Q: What surface does the binder cover on this target, a DUF1868 domain-containing protein from Marseilleviridae?

A: The modelled site spans helices, a short stretch of strand and neighbouring loops, with a mix of charged, polar and hydrophobic side chains. All structures and effects of sequence changes here are computed, not measured.

Q: The target sequence is: MMKISQDGIYQPFYGVTVLSKNLDKETFLIEEEIWKSSLSSAFSPLPFESYHMTVFDLVVPENSQTKEKFGNFLSQNRVLLNKIAQECQKEREFVARLKRIYWTKGTLGIELEPCFDRRIRERISKRAGIKDNLGYTFHMTLAYRYKDRVLSEQEIESLKKVIRRVFPSGFAKFERPKLHMFESMREFICCE

The starting minibinder, 63 residues long, is: MILVDSDGKEWHLAYLYATYHPLTKKAVIFLRFVSGDDVKNYVLRMPREEARELARAVRRAVR

Predicted starting complex, target first:
Amino acid sequence: MMKISQDGIYQPFYGVTVLSKNLDKETFLIEEEIWKSSLSSAFSPLPFESYHMTVFDLVVPENSQTKEKFGNFLSQNRVLLNKIAQECQKEREFVARLKRIYWTKGTLGIELEPCFDRRIRERISKRAGIKDNLGYTFHMTLAYRYKDRVLSEQEIESLKKVIRRVFPSGFAKFERPKLHMFESMREFICCE
Amino acid sequence: MILVDSDGKEWHLAYLYATYHPLTKKAVIFLRFVSGDDVKNYVLRMPREEARELARAVRRAVR
């Protein structure tokens, strides 16, 4: 059930979600900056290839947190997952405005304001029987926390500079929403 | 893997991750070493061919 260990190592963690992969070319600079700065004493950067915006969280099956049981879960829900994927096929790629860098007890990320029609969330909510959280805040996670220490504003400054370089327009580019599965937070595999 | 520094302190490798940065054409290796509660993180950057030579040398050594 833990996404990351106390030693900063990402753990097996199985689920399905609807997300849009980031398409910007220089995001590897963000991963590298977090790693080489003091931030890495509290956060483990995610691979830049994994950067995305979650459109709708679906399921982390608590009783299917082994590779075998998760495979069975996917097989048992194939029809439903295919229908969700069909809803995603109606969507287009989009941009999202970068609002701010934030950190919590669990993550370091960028809050986003996407330029897309939120009604895809309603359609997925209906199909999946999962309530649409109207107050959901869109974001792109850059790293998970493994040590609970206080961060200063100064520690973020070099990351802010890199983010401005990677996103000079103030917007990030994203693929259309697609159904993905994952076996850890480090990698999301498109189900299409 | 254990790194021994100039003071004789032992650092244990807790995390290793390698990737390739296509725009800079560099292989990058991220390393986290721990010694008790202390953490040191390193970034190694090398041209692709240098990374391939390193991989070949290690394979030869452990074969």

Is this binder improved by changing leucine 23 to phenylalanine, arginine 32 to aspartate and arginine 45 to glutamine?

A: The starting design has no reliable placement on the target, so the old residues' contacts are unknown. It appears not; predicted binding worsens. The variant cannot be placed reliably either.

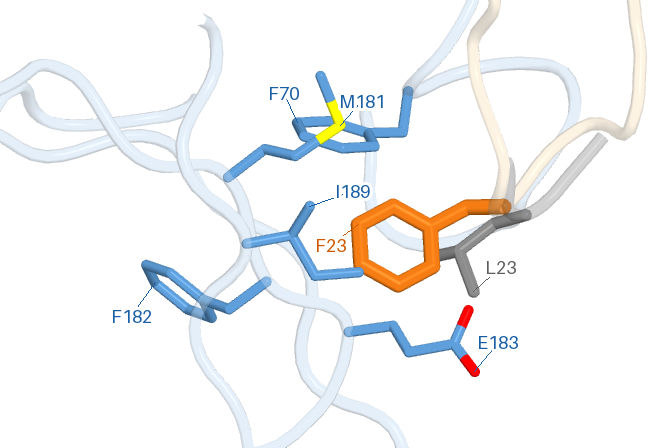
Binder leucine 23 to phenylalanine, tentatively placed near target Phe70 and Phe182, with the old side chain gray, the new one orange and target residues blue. The close-ups each come from a single predicted structure, whose polar contacts are dashed; the text follows the consensus of the predictions, so the two can differ.

Q: Is changing leucine 23 to arginine, phenylalanine 30 to asparagine and arginine 32 to serine bad news for the binder?

A: Yes, it is bad news for predicted binding. With both poses uncertain, no contact explains why.

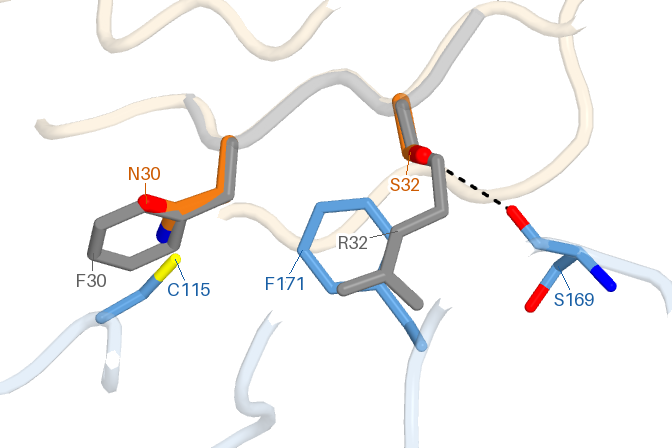
Binder arginine 32 to serine and phenylalanine 30 to asparagine, with target Cys115, Ser169 and Phe171.

Q: Is the variant with proline 22 to alanine, arginine 32 to isoleucine and tyrosine 42 to aspartate worse at binding than the start?

A: Yes, it is predicted to be worse, and its position remains unsettled.

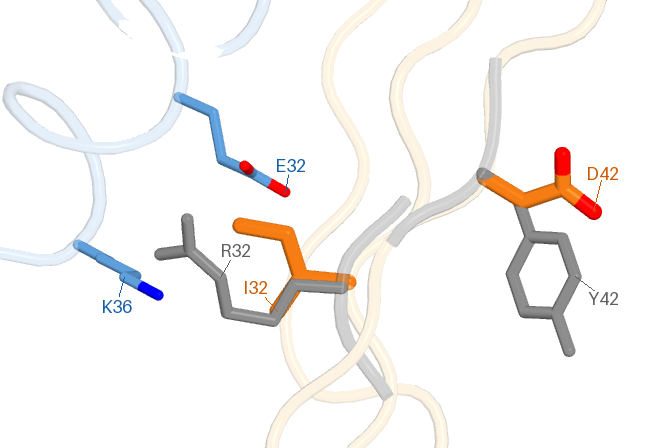
Binder arginine 32 to isoleucine and tyrosine 42 to aspartate, with target Glu32 and Lys36.

Q: Estimate whether changing binder threonine 24 to lysine, phenylalanine 30 to threonine and aspartate 37 to glutamate improves, impairs or maintains binding.

A: It likely impairs binding in the prediction, again without a trustworthy interface to interpret.

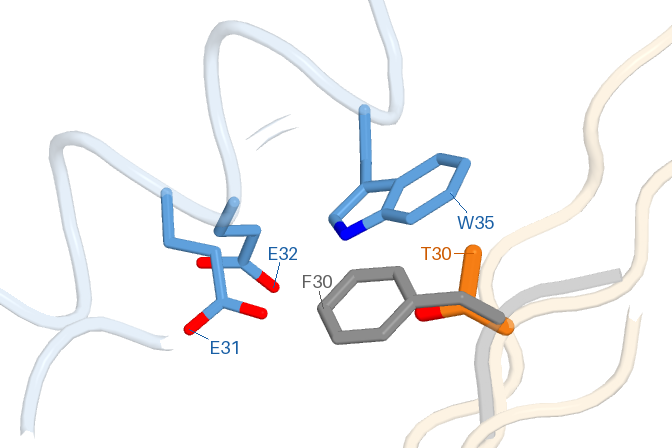
Binder phenylalanine 30 to threonine, with target Glu31, Glu32 and Trp35.

Q: Is the binder improved by phenylalanine 30 to glutamine alone?

A: It appears not; computed binding worsens. The aromatic ring may be useful, though the pose is too doubtful to show how.

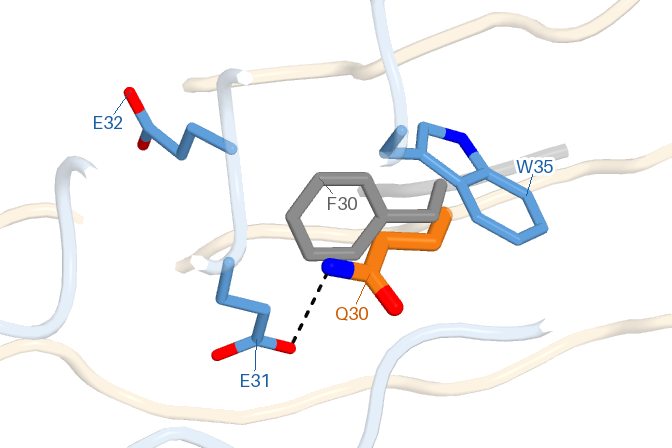
Binder phenylalanine 30 to glutamine, with target Glu31, Glu32 and Trp35.

Q: Are tyrosine 17 to arginine, arginine 32 to methionine and valine 43 to proline bad news for the binder?

A: Yes, predicted binding falls, and the start remains the current lead. No dependable pose emerges. Proline may disturb the binder's fourth strand, but its effect is not isolated.

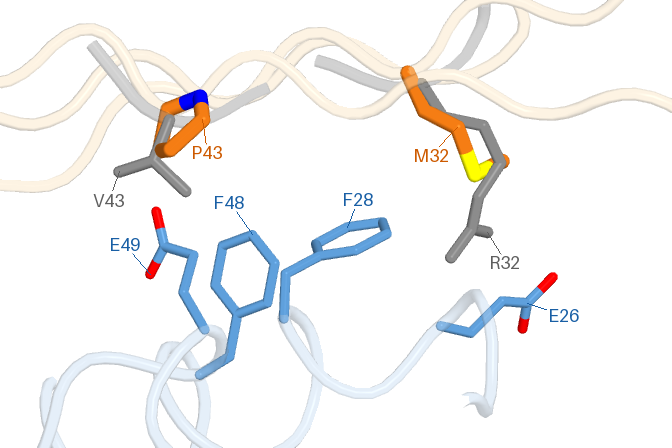
Binder arginine 32 to methionine and valine 43 to proline, with target Phe28, Phe48 and Glu49.

Q: Is the variant with tyrosine 17 to arginine, phenylalanine 30 to tyrosine and asparagine 41 to serine worse than the current lead?

A: No, its predicted binding is far better, and it becomes the current lead with a well-defined pose. Binder Arg17 forms salt bridges with target Glu31 and Glu49 and rests against Pro47, although the target's like-charged Arg186 is close. Binder Tyr30 lies against target Glu31, Glu32 and Trp35, while binder Ser41 touches target Trp35 and hydrogen bonds to Ser40.

Charge pairing and aromatic packing plausibly anchor the binder together. No single replacement earns the credit, and Arg17 also appears in the preceding, poorer variant.

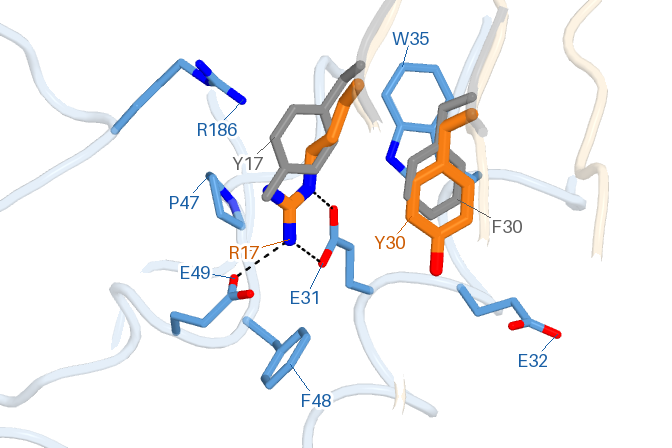
Binder tyrosine 17 to arginine and phenylalanine 30 to tyrosine, with target Glu31, Trp35 and Glu49.

Q: Estimate the effect of binder alanine 14 to leucine, tyrosine 15 to phenylalanine and threonine 19 to valine.

A: Beforehand, the alanine grazes target Ile9, the tyrosine meets target Trp35 and hydrogen bonds to Arg186, and the threonine hydrogen bonds to target Glu49. Predicted binding improves, and all three replacements carry forward.

Binder Leu14 now reaches target Asp7, binder Phe15 lies against target Trp35 and Arg186, and binder Val19 meets target Phe48. Binder Val43 also gains contact with target Trp35. Added packing seems to outweigh the lost hydrogen bonds, including one from binder Arg32 to target Tyr146.

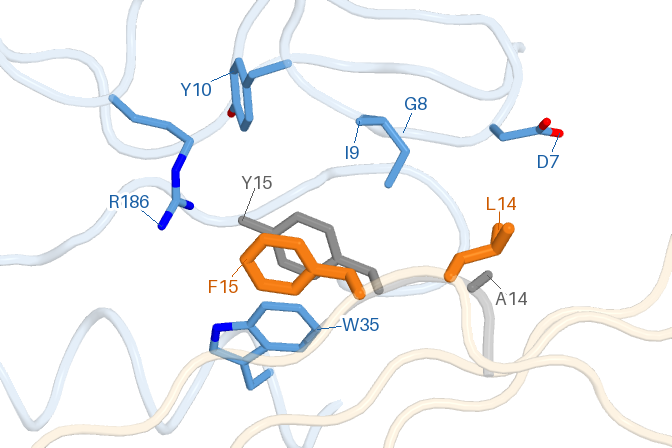
Binder tyrosine 15 to phenylalanine and alanine 14 to leucine, with target Asp7, Ile9, Trp35 and Arg186.

Q: Is the binder improved by returning serine 41 to asparagine?

A: In the current lead, the serine simply rests on target Trp35. It appears so; predicted binding strengthens, and the replacement stays. Asparagine keeps that contact and hydrogen bonds to both the backbone and side chain of target Ser40, probably because its amide reaches farther and offers both donor and acceptor. Binder Arg32 also regains its bond to target Tyr146.

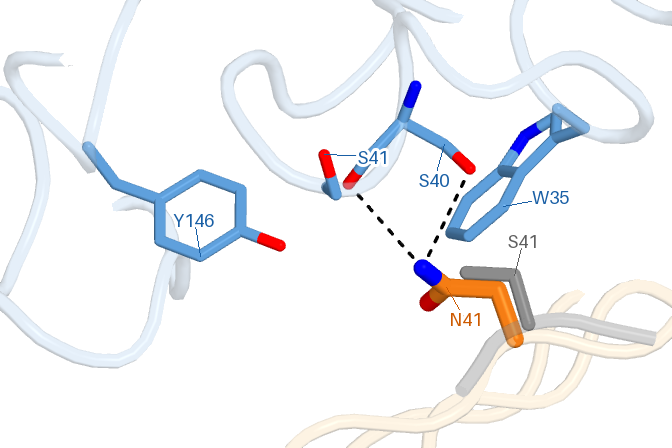
Binder serine 41 to asparagine, with target Trp35, Ser40 and Tyr146.

Q: Are aspartate 37 to glutamate, arginine 45 to glutamate and arginine 63 to glutamine bad news for the binder?

A: Binder Asp37 skims target Lys147, binder Arg45 pairs with target Glu32 near the positive Lys36, and binder Arg63 has no lasting partner. The prediction is neither good nor bad, so the current lead stands.

Binder Glu45 pairs with target Lys36 but sits near Glu32, apparently trading one attraction and repulsion for another. Contacts at the other two positions stay similar, and binder Arg32 loses its bond to the backbone of target Phe43.

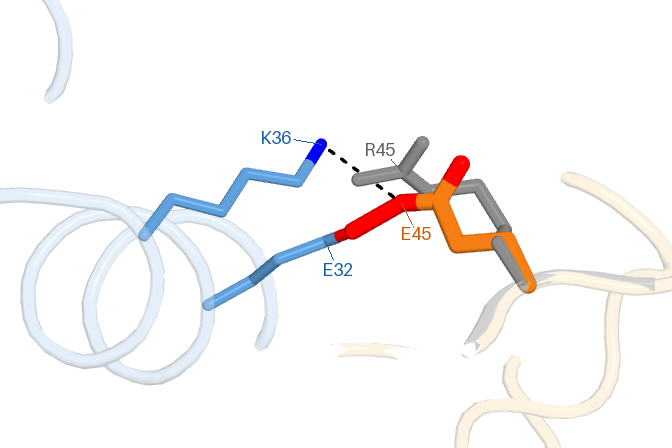
Binder arginine 45 to glutamate, with target Glu32 and Lys36.

Q: Is the variant with tyrosine 20 to methionine, leucine 23 to glycine and arginine 45 to glutamate worse than the current lead?

A: Binder Tyr20 makes no consistent target contact, binder Leu23 touches target Lys25 and Phe28, and binder Arg45 pairs with target Glu32. No, it is predicted to bind better, and it becomes the current lead.

Neither Met20 nor Gly23 of the binder steadily touches the target, but binder His21 gains contact with target Glu32, and binder Pro22 with target Phe28 and Phe48. Binder Glu45 repeats the partner swap of the preceding, neutral variant. Glycine may therefore help by letting the loop settle closer, though that is not isolated.

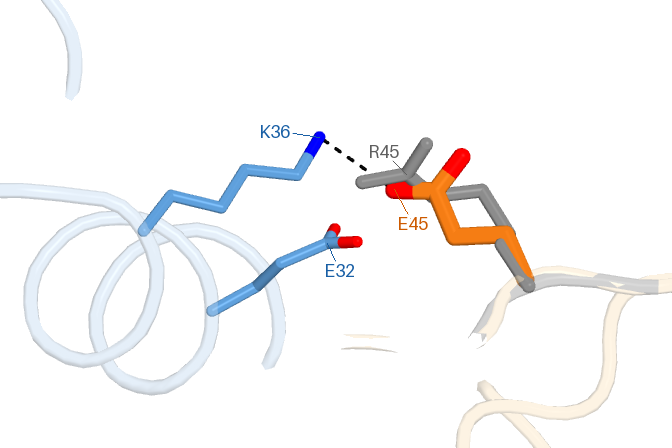
Binder arginine 45 to glutamate, with target Glu32 and Lys36.

Q: Estimate whether binder valine 43 to tyrosine improves, impairs or maintains binding.

A: The valine sits against target Trp35 and Lys36. The replacement is expected to impair binding. Tyrosine keeps the lysine contact and hydrogen bonds to target Glu32, but leaves the tryptophan. Although the backbone of binder Tyr42 gains a bond to that tryptophan, binder His21, Thr24 and Lys26 all lose contacts, suggesting that the bulky ring shifts the fit.

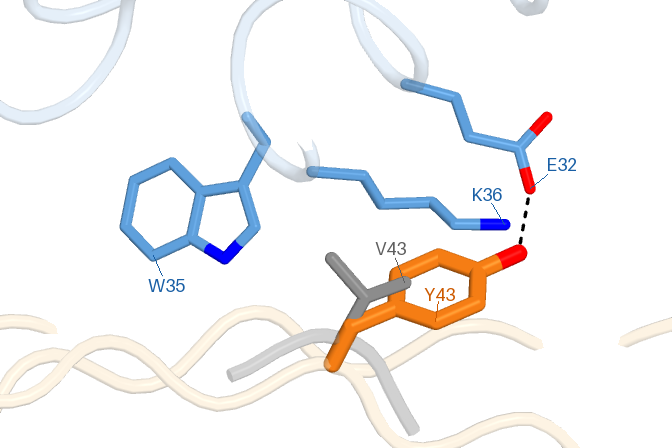
Binder valine 43 to tyrosine, with target Glu32, Trp35 and Lys36.

Q: Is the binder improved by arginine 17 to lysine?

A: The arginine bridges target Glu31 and Glu49 while pressing against Glu31 and Pro47. It appears not; modelled binding worsens. Lysine keeps both salt bridges but loses the packing, so arginine's broad, flat end probably matters beyond its charge.

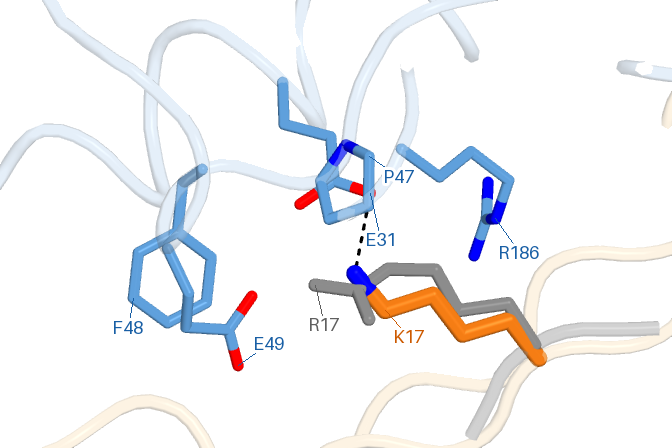
Binder arginine 17 to lysine, with target Glu31, Pro47 and Glu49.

Q: Are leucine 14 to isoleucine, aspartate 37 to tyrosine and glutamate 45 to aspartate bad news for the binder?

A: The leucine now touches target Asp7 and Ile9, the aspartate brushes target Lys147, and the glutamate pairs with target Lys36. No, predicted binding is about the same, and the current lead stays.

Binder Ile14 keeps both partners, while the shorter Asp45 loses the salt bridge. New hydrogen bonds may compensate, joining the backbone of binder Tyr37 to target Lys147, and binder Arg32 to the backbone of target Asp7.

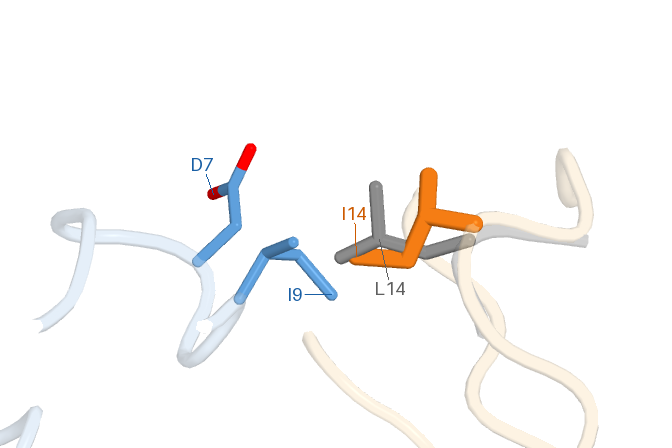
Binder leucine 14 to isoleucine, with target Asp7 and Ile9.

Q: Is the variant with leucine 14 to phenylalanine, phenylalanine 15 to histidine and tyrosine 30 to histidine worse than the current lead?

A: On the target, the leucine covers Asp7 and Ile9; the phenylalanine Ile9, Trp35 and Arg186; and the tyrosine Glu31, Glu32 and Trp35. Yes, it is predicted to be far worse.

Binder Phe14 keeps its partners, and His30 even adds hydrogen bonds, but binder His15 retains only target Trp35. Binder Lys26 loses its salt bridge, and binder Arg32 loses contact with target Trp35 and Phe43. Smaller, more polar rings may cover this patch poorly, though the blame cannot be divided.

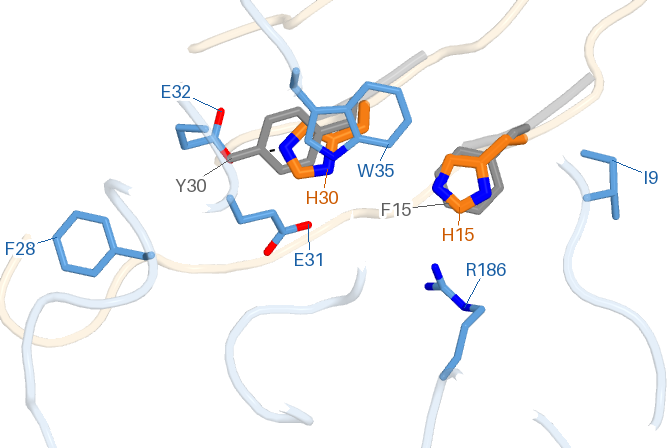
Binder tyrosine 30 to histidine and phenylalanine 15 to histidine, with target Ile9, Glu32, Trp35 and Arg186.

Q: Estimate what binder arginine 17 to tyrosine does to binding.

A: The arginine holds target Glu31, Glu49 and Pro47. Replacing it likely impairs binding, by the prediction. Tyrosine touches the proline and hydrogen bonds to target Glu49, but forms neither salt bridge, and binder Lys26 loses its pairing with target Glu32. Together with the lysine result, this suggests that the position needs both charge and packing.

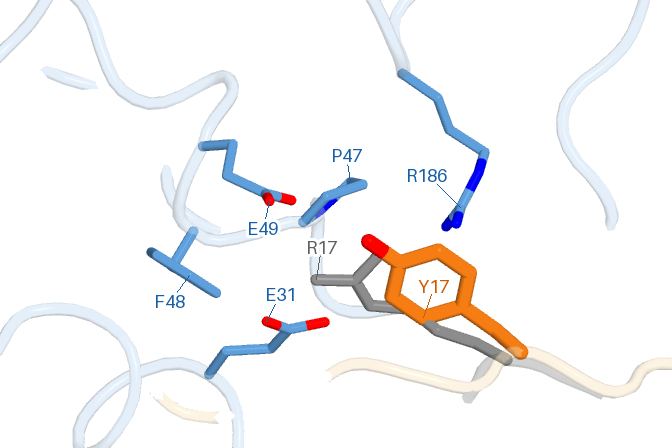
Binder arginine 17 to tyrosine, with target Glu31, Pro47 and Glu49.

Q: Is the binder improved by leucine 14 to phenylalanine, proline 22 to leucine and arginine 32 to proline?

A: On the target, the leucine meets Asp7 and Ile9, and the proline Phe28 and Phe48. The arginine lies against target Trp35 and Tyr146, hydrogen bonding to Ser44, Tyr146 and the backbones of Gly8, Ser40 and Phe43.

It appears not; predicted binding worsens greatly, and the binder can no longer be placed reliably. Proline cannot supply arginine's network and may distort the strand, a plausible cause, although the other replacements could contribute.

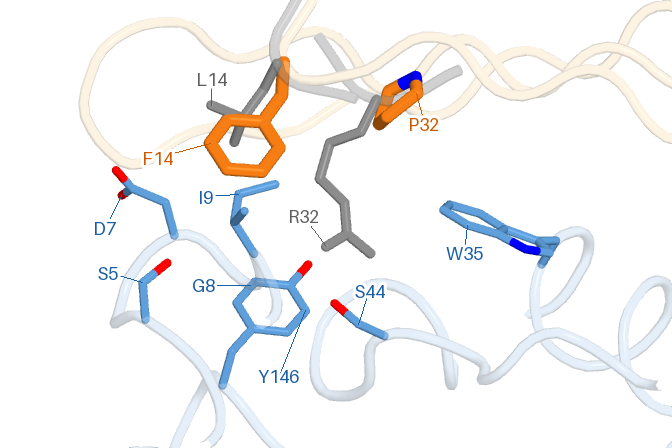
Binder arginine 32 to proline and leucine 14 to phenylalanine, overlaid on the earlier pose with target Asp7, Ile9, Trp35 and Tyr146.

Q: Which design is best overall?

A: The one completed by tyrosine 20 to methionine, leucine 23 to glycine and arginine 45 to glutamate. It also carries Leu14, Phe15, Arg17, Val19 and Tyr30, with Asn41 restored. Its interface is confidently modelled, and its predicted binding is far better than the start's.

Its sequence is: MILVDSDGKEWHLLFLRAVMHPGTKKAVIYLRFVSGDDVKNYVLEMPREEARELARAVRRAVR

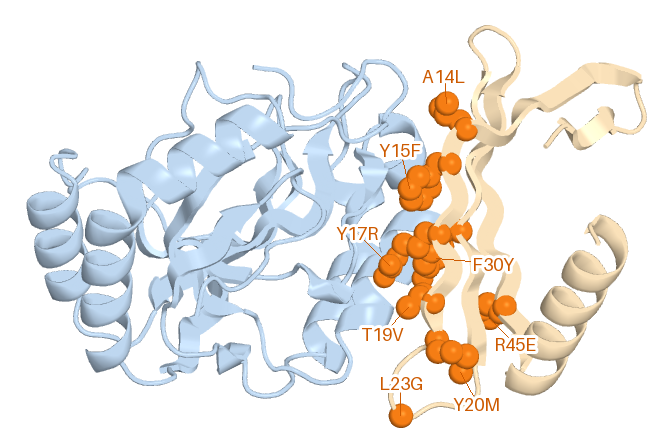
The whole final complex, with the target pale blue, the binder pale orange and side chains that differ from the start as orange spheres.

Q: What does this target want from a binder?

A: The predictions favor surrounding target Trp35 with binder aromatics Phe15 and Tyr30, a compact Val43, and Asn41, whose amide also bonds to target Ser40. They favor two binder arginines: Arg17 to pack and pair with target Glu31 and Glu49, and Arg32 for its hydrogen bond network. Every variant replacing Arg32 fares worse, though none changes it alone.

At the edges, they favor an aliphatic residue at binder position 14, with binder Val19 and Pro22 against target Phe48. Either charge seems tolerated at binder position 45. They disfavor lysine or tyrosine at binder position 17, glutamine at 30 and tyrosine at 43, and, less certainly, histidines at 15 and 30 or prolines within the contacting strands.